Nanobody variants against a Lactobacillaceae acyltransferase

Target, an acyltransferase from Lactobacillaceae (possibly a single domain): MNISKFLSMNNIIKSKLKIIFFKIIYHHQLFGAKSIRFRKRFNIQIGKYGRVYIGNRVFFNNDVSVNALECISIGDDVIIGENVKIYDHNHVFGGDSQVVEKHKFKTSPIKIGDNVWIGSNVTILKGVTIGDRSIISAGSVINKDVSSDVIYQQKRISNETVITYYD

Starting nanobody, numbered sequentially along the chain: DVQLVESGGGLVQAGGSLGLSCAASGTISSVLAMGWYRQAPGKQREMVATSRFFGITLYADSAKGRFTISRDNAKNTVYLQMNSLKPEDTAVYYCNYILSADFEFIGEYWGQGTQVTVSS

Predicted complex (target, then binder):
Amino acid sequence: MNISKFLSMNNIIKSKLKIIFFKIIYHHQLFGAKSIRFRKRFNIQIGKYGRVYIGNRVFFNNDVSVNALECISIGDDVIIGENVKIYDHNHVFGGDSQVVEKHKFKTSPIKIGDNVWIGSNVTILKGVTIGDRSIISAGSVINKDVSSDVIYQQKRISNETVITYYD
Amino acid sequence: DVQLVESGGGLVQAGGSLGLSCAASGTISSVLAMGWYRQAPGKQREMVATSRFFGITLYADSAKGRFTISRDNAKNTVYLQMNSLKPEDTAVYYCNYILSADFEFIGEYWGQGTQVTVSS
Repeated sequence: MNISKFLSMNNIIKSKLKIIFFKIIYHHQLFGAKSIRFRKRFNIQIGKYGRVYIGNRVFFNNDVSVNALECISIGDDVIIGENVKIYDHNHVFGGDSQVVEKHKFKTSPIKIGDNVWIGSNVTILKGVTIGDRSIISAGSVINKDVSSDVIYQQKRISNETVITYYD
Repeated sequence: DVQLVESGGGLVQAGGSLGLSCAASGTISSVLAMGWYRQAPGKQREMVATSRFFGITLYADSAKGRFTISRDNAKNTVYLQMNSLKPEDTAVYYCNYILSADFEFIGEYWGQGTQVTVSS
């Protein structure tokens, strides 16, 4: 076994151990995840009432996090790029407490379909459904549903303003 | 830059067979999908068959059981074997590649088309 194959096998073993760990600590909240693969710093956080469903043949690249307070479901045959963040909740701002910090959230379930490709640095926000066979361009912030069978791209417009210097 | 070249079209009698191929050249990044679409005169372009990542294949209802898509990733080539051809399969056939190039870019590329004519 050469050094390259040893390092690759070691990474596979570490990934299997990590998913077993998640299944133990979230045993009534994490479902499926039978044939997933992931790279470094993949994380799943499930709140007290949260549920996460992950289908077969799902790949999570580096620094992906899945953060569920209600429900996040991911279908089969999905590729998720680096630094993708998935949140089915948002902080509720306001309140009048001067003594005790309060953490309140609004939640809405997220559904990611089958055979979806999600580019790097995508943020998926609460209540979003991403249709089957869609391709999400990198850097998108998904705050509304995405149809099946589309390439979803967010157009960026930039401006340049000359800096004015004063004496 | 990516160029797609279709070949294998032509004239065939109803009930016959044709094999189409589409080779991609240029800077080829990660391939998300390779597929075949067709457009008959006066009609909209329609999907015929698509081979996607994870080996998922899709066929239009009109193609199921008669057409077979296959791919050779080493040659960046997609094939469409068309059997039991009917006059209604007469169309210009286009190959389509969807590529993930660079961190932020999704490219969709089309060939120039190859004519398939099925005589009765």

All structures and binding effects here are computed predictions, with no experimental measurement behind them.

1. The first variant swaps binder Phe53 to Tyr and Ile98 to Val. Phe53, in CDR2, lies against target Ile79, Asn115, Val116 and Trp117, while Ile98, in CDR3, meets target Ile135 and Ile151. Predicted affinity decreases sharply, and the starting sequence remains the working design. No reliable pose emerges. The hydroxyl may fit poorly in a largely nonpolar site, or valine may be too short.

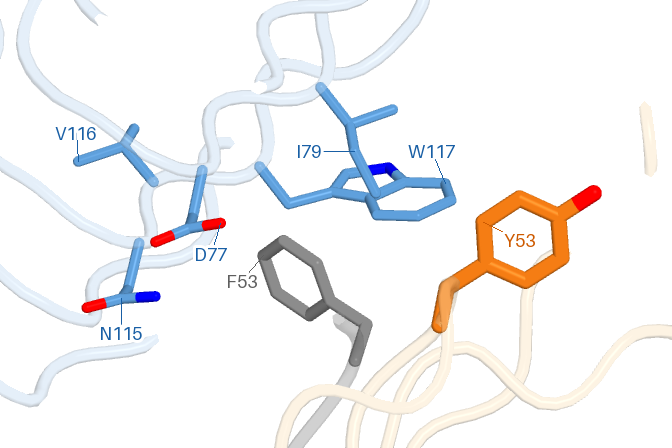
Phe53 to Tyr beside target Ile79, Asn115, Val116 and Trp117, with the old side chain gray, the new one orange and target residues blue. In every panel, a dashed line is a polar contact in that particular model; only those that persist from model to model count as bonds in the text.

2. Binder Leu32 goes to Ile and Phe105 to Tyr. Leu32, in CDR1, rests on target Trp117 and Ile135; Phe105, in CDR3, has no consistent partner. Predicted binding is judged better, and both swaps enter the working design. Ile32 keeps the same partners, Tyr105 reaches target Gln153, and binder Ser30 replaces Ile106 against Trp117. A snugger hydrophobic fit or the added tyrosine contact could account for the gain.

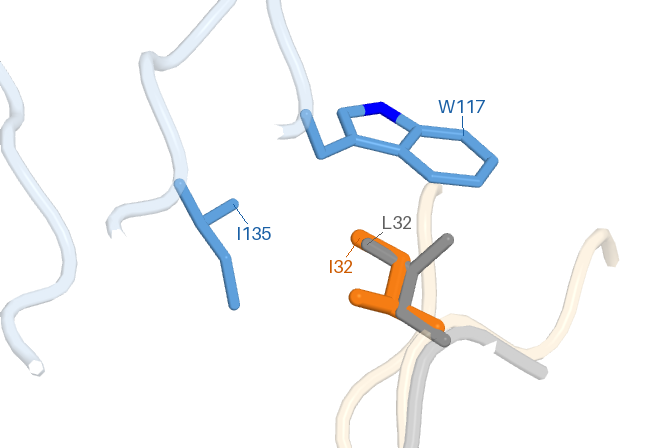
Leu32 to Ile beside target Trp117 and Ile135.

3. Binder Ile32 goes to His and Phe53 to Pro, changing residues that both touch target Trp117. The modelled grip is much looser than before, so the working design stands. The complex cannot be placed with confidence. Histidine brings polarity to a greasy surface, and proline removes the phenyl ring while constraining the loop; either could be costly.

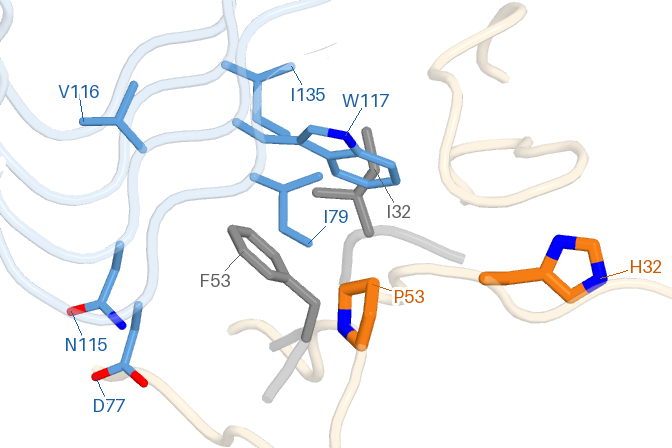
Phe53 to Pro and Ile32 to His near target Ile79, Asn115, Trp117 and Ile135.

4. The swaps are binder Leu58 to Tyr, Phe103 to Ser and Glu108 to Leu. Leu58, in CDR2, leans on target Arg133. In CDR3, Phe103 grazes target Ser120 and Ala138, and Glu108 grazes Ile151. Predicted affinity holds about steady, and none is kept. Tyr58 stays on Arg133, Ser103 only brushes Ala138, and Leu108 finds no lasting contact. These positions seem tolerant here, although opposing effects could cancel.

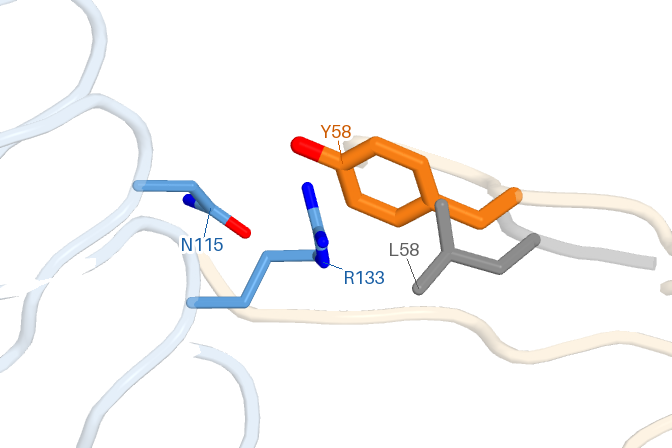
Leu58 to Tyr beside target Asn115 and Arg133.

5. Binder Phe53 goes to Gly, Ile98 to His and Ile106 to Val. Phe53 covers the target patch around Ile79 and Trp117, both isoleucines touch target Ile135 and Ile151, and Ile106 also meets Ser137 and makes a backbone hydrogen bond to Gln153. The predicted interface is far less stable, and the variant is dropped. It has no dependable pose, probably because nonpolar packing is weakened in two loops at once.

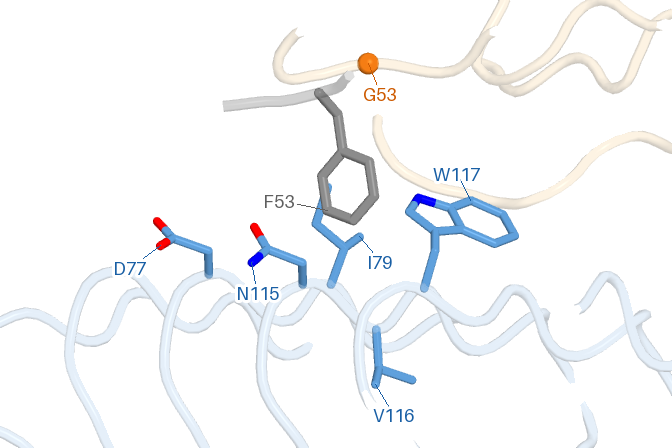
Phe53 to Gly near target Ile79, Asn115, Val116 and Trp117.

6. Two CDR2 swaps come together, binder Ile56 to Val and Leu58 to Tyr. Ile56 touches target Asp77 and Asn115, and Leu58 touches Arg133. Predicted affinity increases, making this the working design. Val56 retains only Asp77, while Tyr58 spans Asn115 and Arg133. Binder Phe53, Phe54 and Phe103 pick up target Val78, Arg57 and Phe59, respectively, as a few other contacts lapse. The smaller valine may make room for the tyrosine, which brought no net gain in variant 4, but neither swap is tested alone.

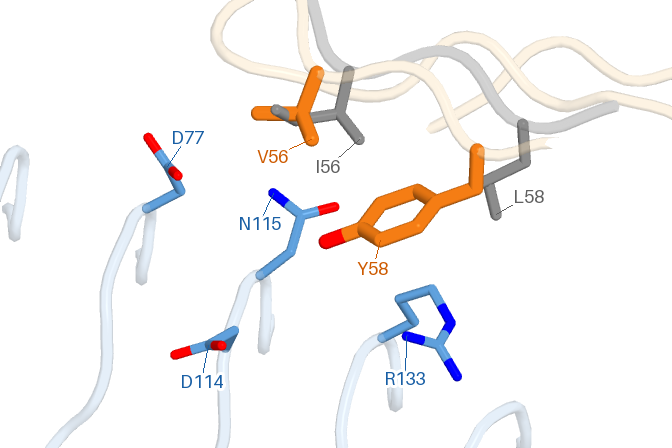
Ile56 to Val and Leu58 to Tyr beside target Asp77, Asn115 and Arg133.

7. Binder Arg52 goes to Lys, Ile98 to Asn and Tyr105 to Thr. Arg52, in CDR2, hydrogen-bonds to target Asn115 and the backbone of Arg133. Ile98 touches target Ile135, and Tyr105 now covers Ile135 and Ile151. Binding is predicted to be much worse, and the swaps are discarded. No trustworthy pose is found. Lysine keeps the charge but may not bridge two partners as a guanidinium can, and the other swaps shed hydrophobic surface.

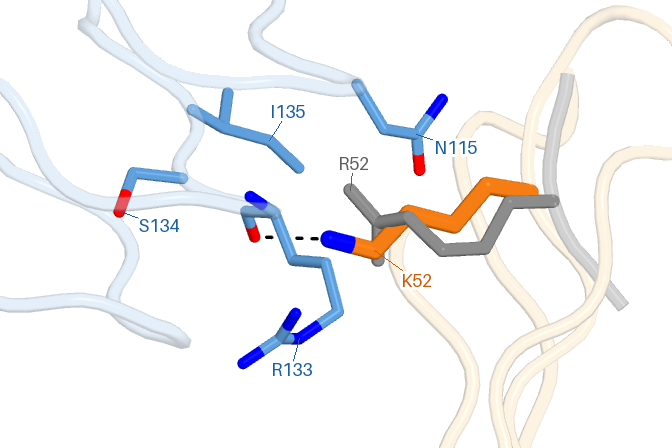
Arg52 to Lys near target Asn115, Arg133 and Ile135.

8. Binder Arg52 to Lys returns with Ile98 to Glu and Tyr105 to Asn, altering the same hydrogen bonds and the same packing on target Ile135 and Ile151. The computed grip is far looser than the working design's, and nothing is kept. The pose is again uncertain. A carboxylate and an amide are unlikely partners for isoleucines, though the lysine could also be responsible.

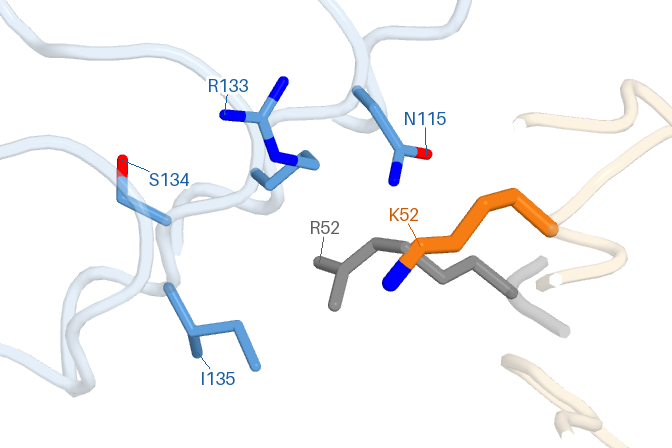
Arg52 to Lys with target Asn115, Arg133, Ser134 and Ile135.

9. Binder Ile32 goes to Phe and Phe103 to Tyr. Ile32 sits on target Trp117 and Ile135; Phe103 touches target Phe59 and makes a backbone hydrogen bond to Trp117. Predicted affinity falls steeply, leaving the working design unchanged. Phe32 retains both partners, and Tyr103 keeps the hydrogen bond while shifting from Phe59 onto Trp117. Crowding is possible, but the contacts do not explain so large a loss.

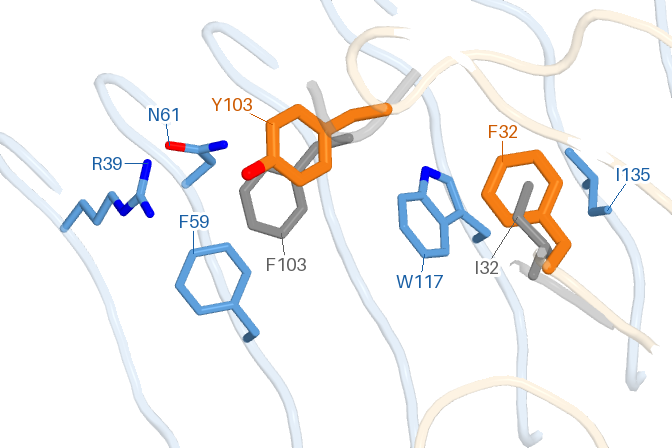
Phe103 to Tyr and Ile32 to Phe near target Phe59, Asn61, Trp117 and Ile135.

10. Binder Ala101, which has no regular target contact, goes to Ser, and Phe103, on target Phe59 and Trp117, also goes to Ser. The modelled interface is about as stable as before, and the working design stays. Neither serine engages the target. Binder Tyr105 loses its isoleucine partners, while Phe53, Val56 and Ile98 gain target Val116, Asn115 and Ile151, respectively, which may compensate.

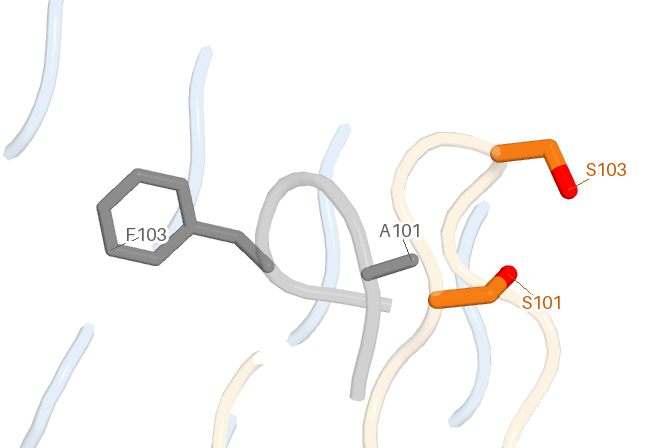
Phe103 to Ser and Ala101 to Ser, with the old binder laid onto the new pose and no target residue close enough to draw.

11. Within CDR3, binder Ala101 goes to Ser, Asp102 to Gly and Glu108 to Leu. Only Glu108 has a steady contact, with target Ile151. Predicted affinity increases, and all three join the working design. Ser101 stays free, Gly102 brushes target Trp117, and Leu108 lies against Ile151, which binder Ile98 also regains. Leucine should suit that neighbor better than a carboxylate, and glycine may let the loop settle, but their contributions cannot be separated.

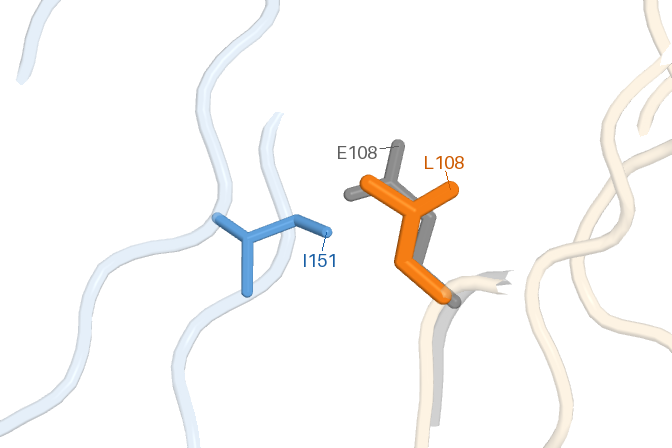
Glu108 to Leu beside target Ile151.

12. Binder Arg52 goes to Ser and Phe53 to Arg. Arg52 bonds to target Asn115 and Arg133, and Phe53 contacts target Val78, Ile79, Asn115, Val116 and Trp117. Computed binding is judged far worse, so neither is adopted. There is no convincing pose. Serine is probably too short for those hydrogen bonds, and the new arginine puts charge against a mostly hydrophobic patch.

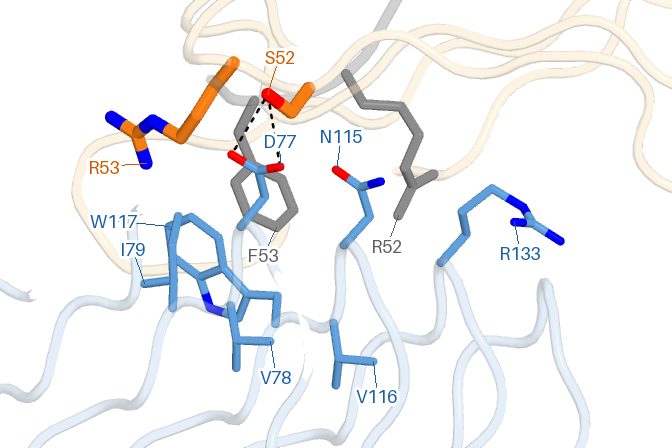
Phe53 to Arg and Arg52 to Ser near target Ile79, Asn115, Trp117 and Arg133.

13. Binder Val56, against target Asp77, goes to Pro, and Leu108, against target Ile151, goes to Phe. The predicted grip loosens greatly, and the variant is set aside. Its placement is unresolved, so I can only suggest that proline distorts CDR2 or that phenylalanine is too bulky beside Ile151.

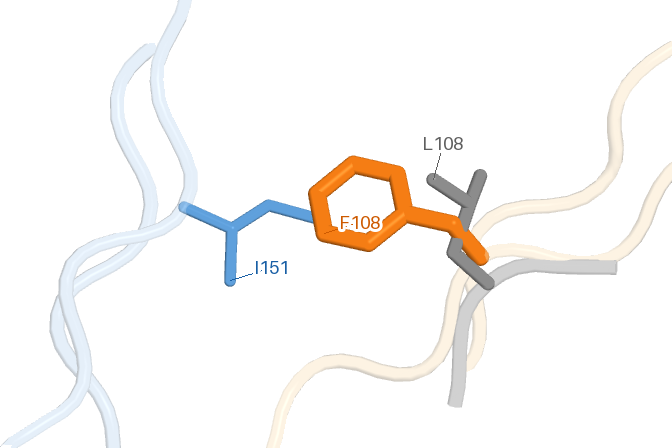
Leu108 to Phe beside target Ile151, with the variant laid onto the earlier design's pose.

14. Binder Arg52 goes to His and Phe54 to Trp. Arg52 links target Asn115 and Arg133, while Phe54, also in CDR2, lies against target Arg57, Asp77 and Ile79. Modelled affinity falls a long way, and the working design holds. No firm pose results. Histidine lacks arginine's reach, and the larger indole may not fit.

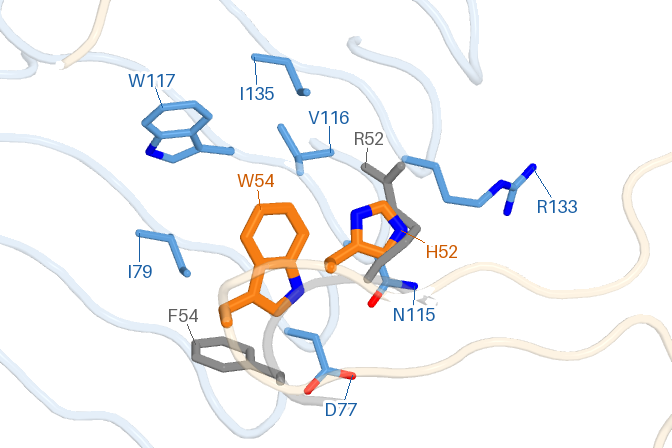
Phe54 to Trp and Arg52 to His near target Asp77, Ile79, Asn115 and Arg133.

15. Binder Tyr58 goes to Phe and Phe103 to Glu. Tyr58 spans target Asn115 and Arg133. Phe103 now nestles among target Phe59, Asn61, Ile79 and Gly81, with its backbone bonded to Trp117. The interface is predicted to be much less stable, and both swaps are left behind. Phe58 keeps only Arg133, Glu103 disengages, and binder Ile106 displaces Tyr105 from target Ile135 and Ile151. Serine was tolerated at 103 in earlier designs, so the charge, the reworked loop or the missing hydroxyl at 58 may matter here.

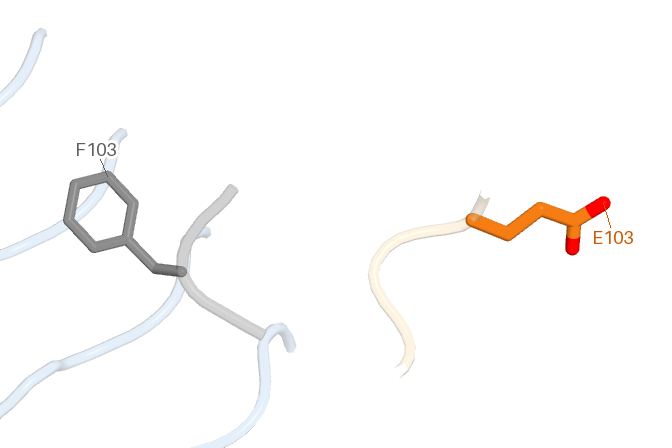
Phe103 to Glu, with the old binder laid onto the new pose and no target residue near enough to draw.

16. Binder Phe53 goes to Glu and Phe103 to Gly. Both rings touch target Ile79, with Phe53 extending to Trp117 and Phe103 to Phe59. Predicted affinity decreases sharply, and the working design is retained. No credible pose forms, plausibly because both rings are gone and a carboxylate faces nonpolar residues.

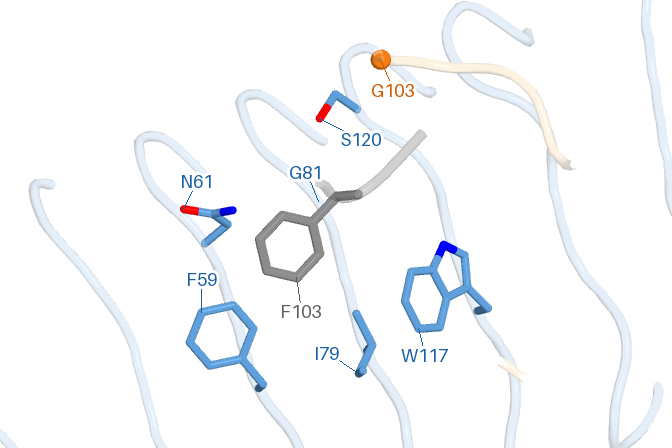
Phe103 to Gly near target Phe59, Asn61, Ile79 and Gly81, with the variant laid onto the earlier design's pose.

The best design overall is variant 11, with a confidently modelled interface and far better predicted binding than the start. It carries Leu32 to Ile, Ile56 to Val, Leu58 to Tyr, Ala101 to Ser, Asp102 to Gly, Phe105 to Tyr and Glu108 to Leu.

Final sequence: DVQLVESGGGLVQAGGSLGLSCAASGTISSVIAMGWYRQAPGKQREMVATSRFFGVTYYADSAKGRFTISRDNAKNTVYLQMNSLKPEDTAVYYCNYILSSGFEYIGLYWGQGTQVTVSS

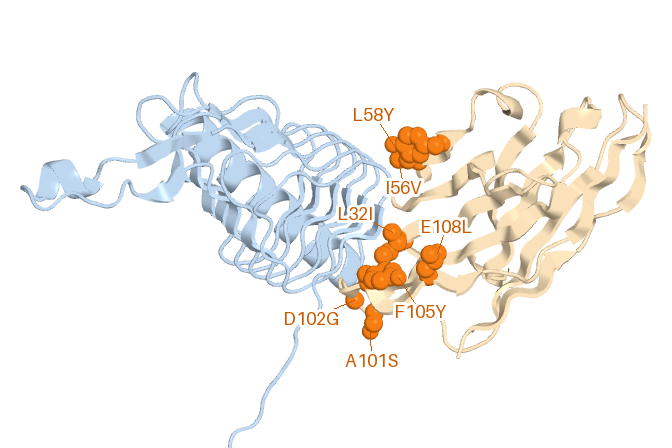
The final complex, with the target pale blue, the binder pale orange and side chains that differ from the start as orange spheres.

The predictions favor hydrophobic cover for the target's exposed strand residues. Binder Phe53 and Phe54 flank target Ile79, Ile32 sits on Trp117 and Ile135, and Ile98, Tyr105 and Leu108 gather around Ile151. At the polar edge, the models favor binder Arg52 hydrogen-bonding to target Asn115 and Arg133, with Tyr58 alongside and the small Val56 against Asp77. Binder Phe103 fits beside target Phe59, although earlier designs tolerate serine there.

Every variant that replaces binder Arg52, Phe53 or Ile98 is predicted to bind far worse, though always with other swaps present. The predictions favor keeping those three and avoiding charged or polar groups against the hydrophobic patches, proline in CDR2, and extra bulk at binder positions 32, 54 and 108.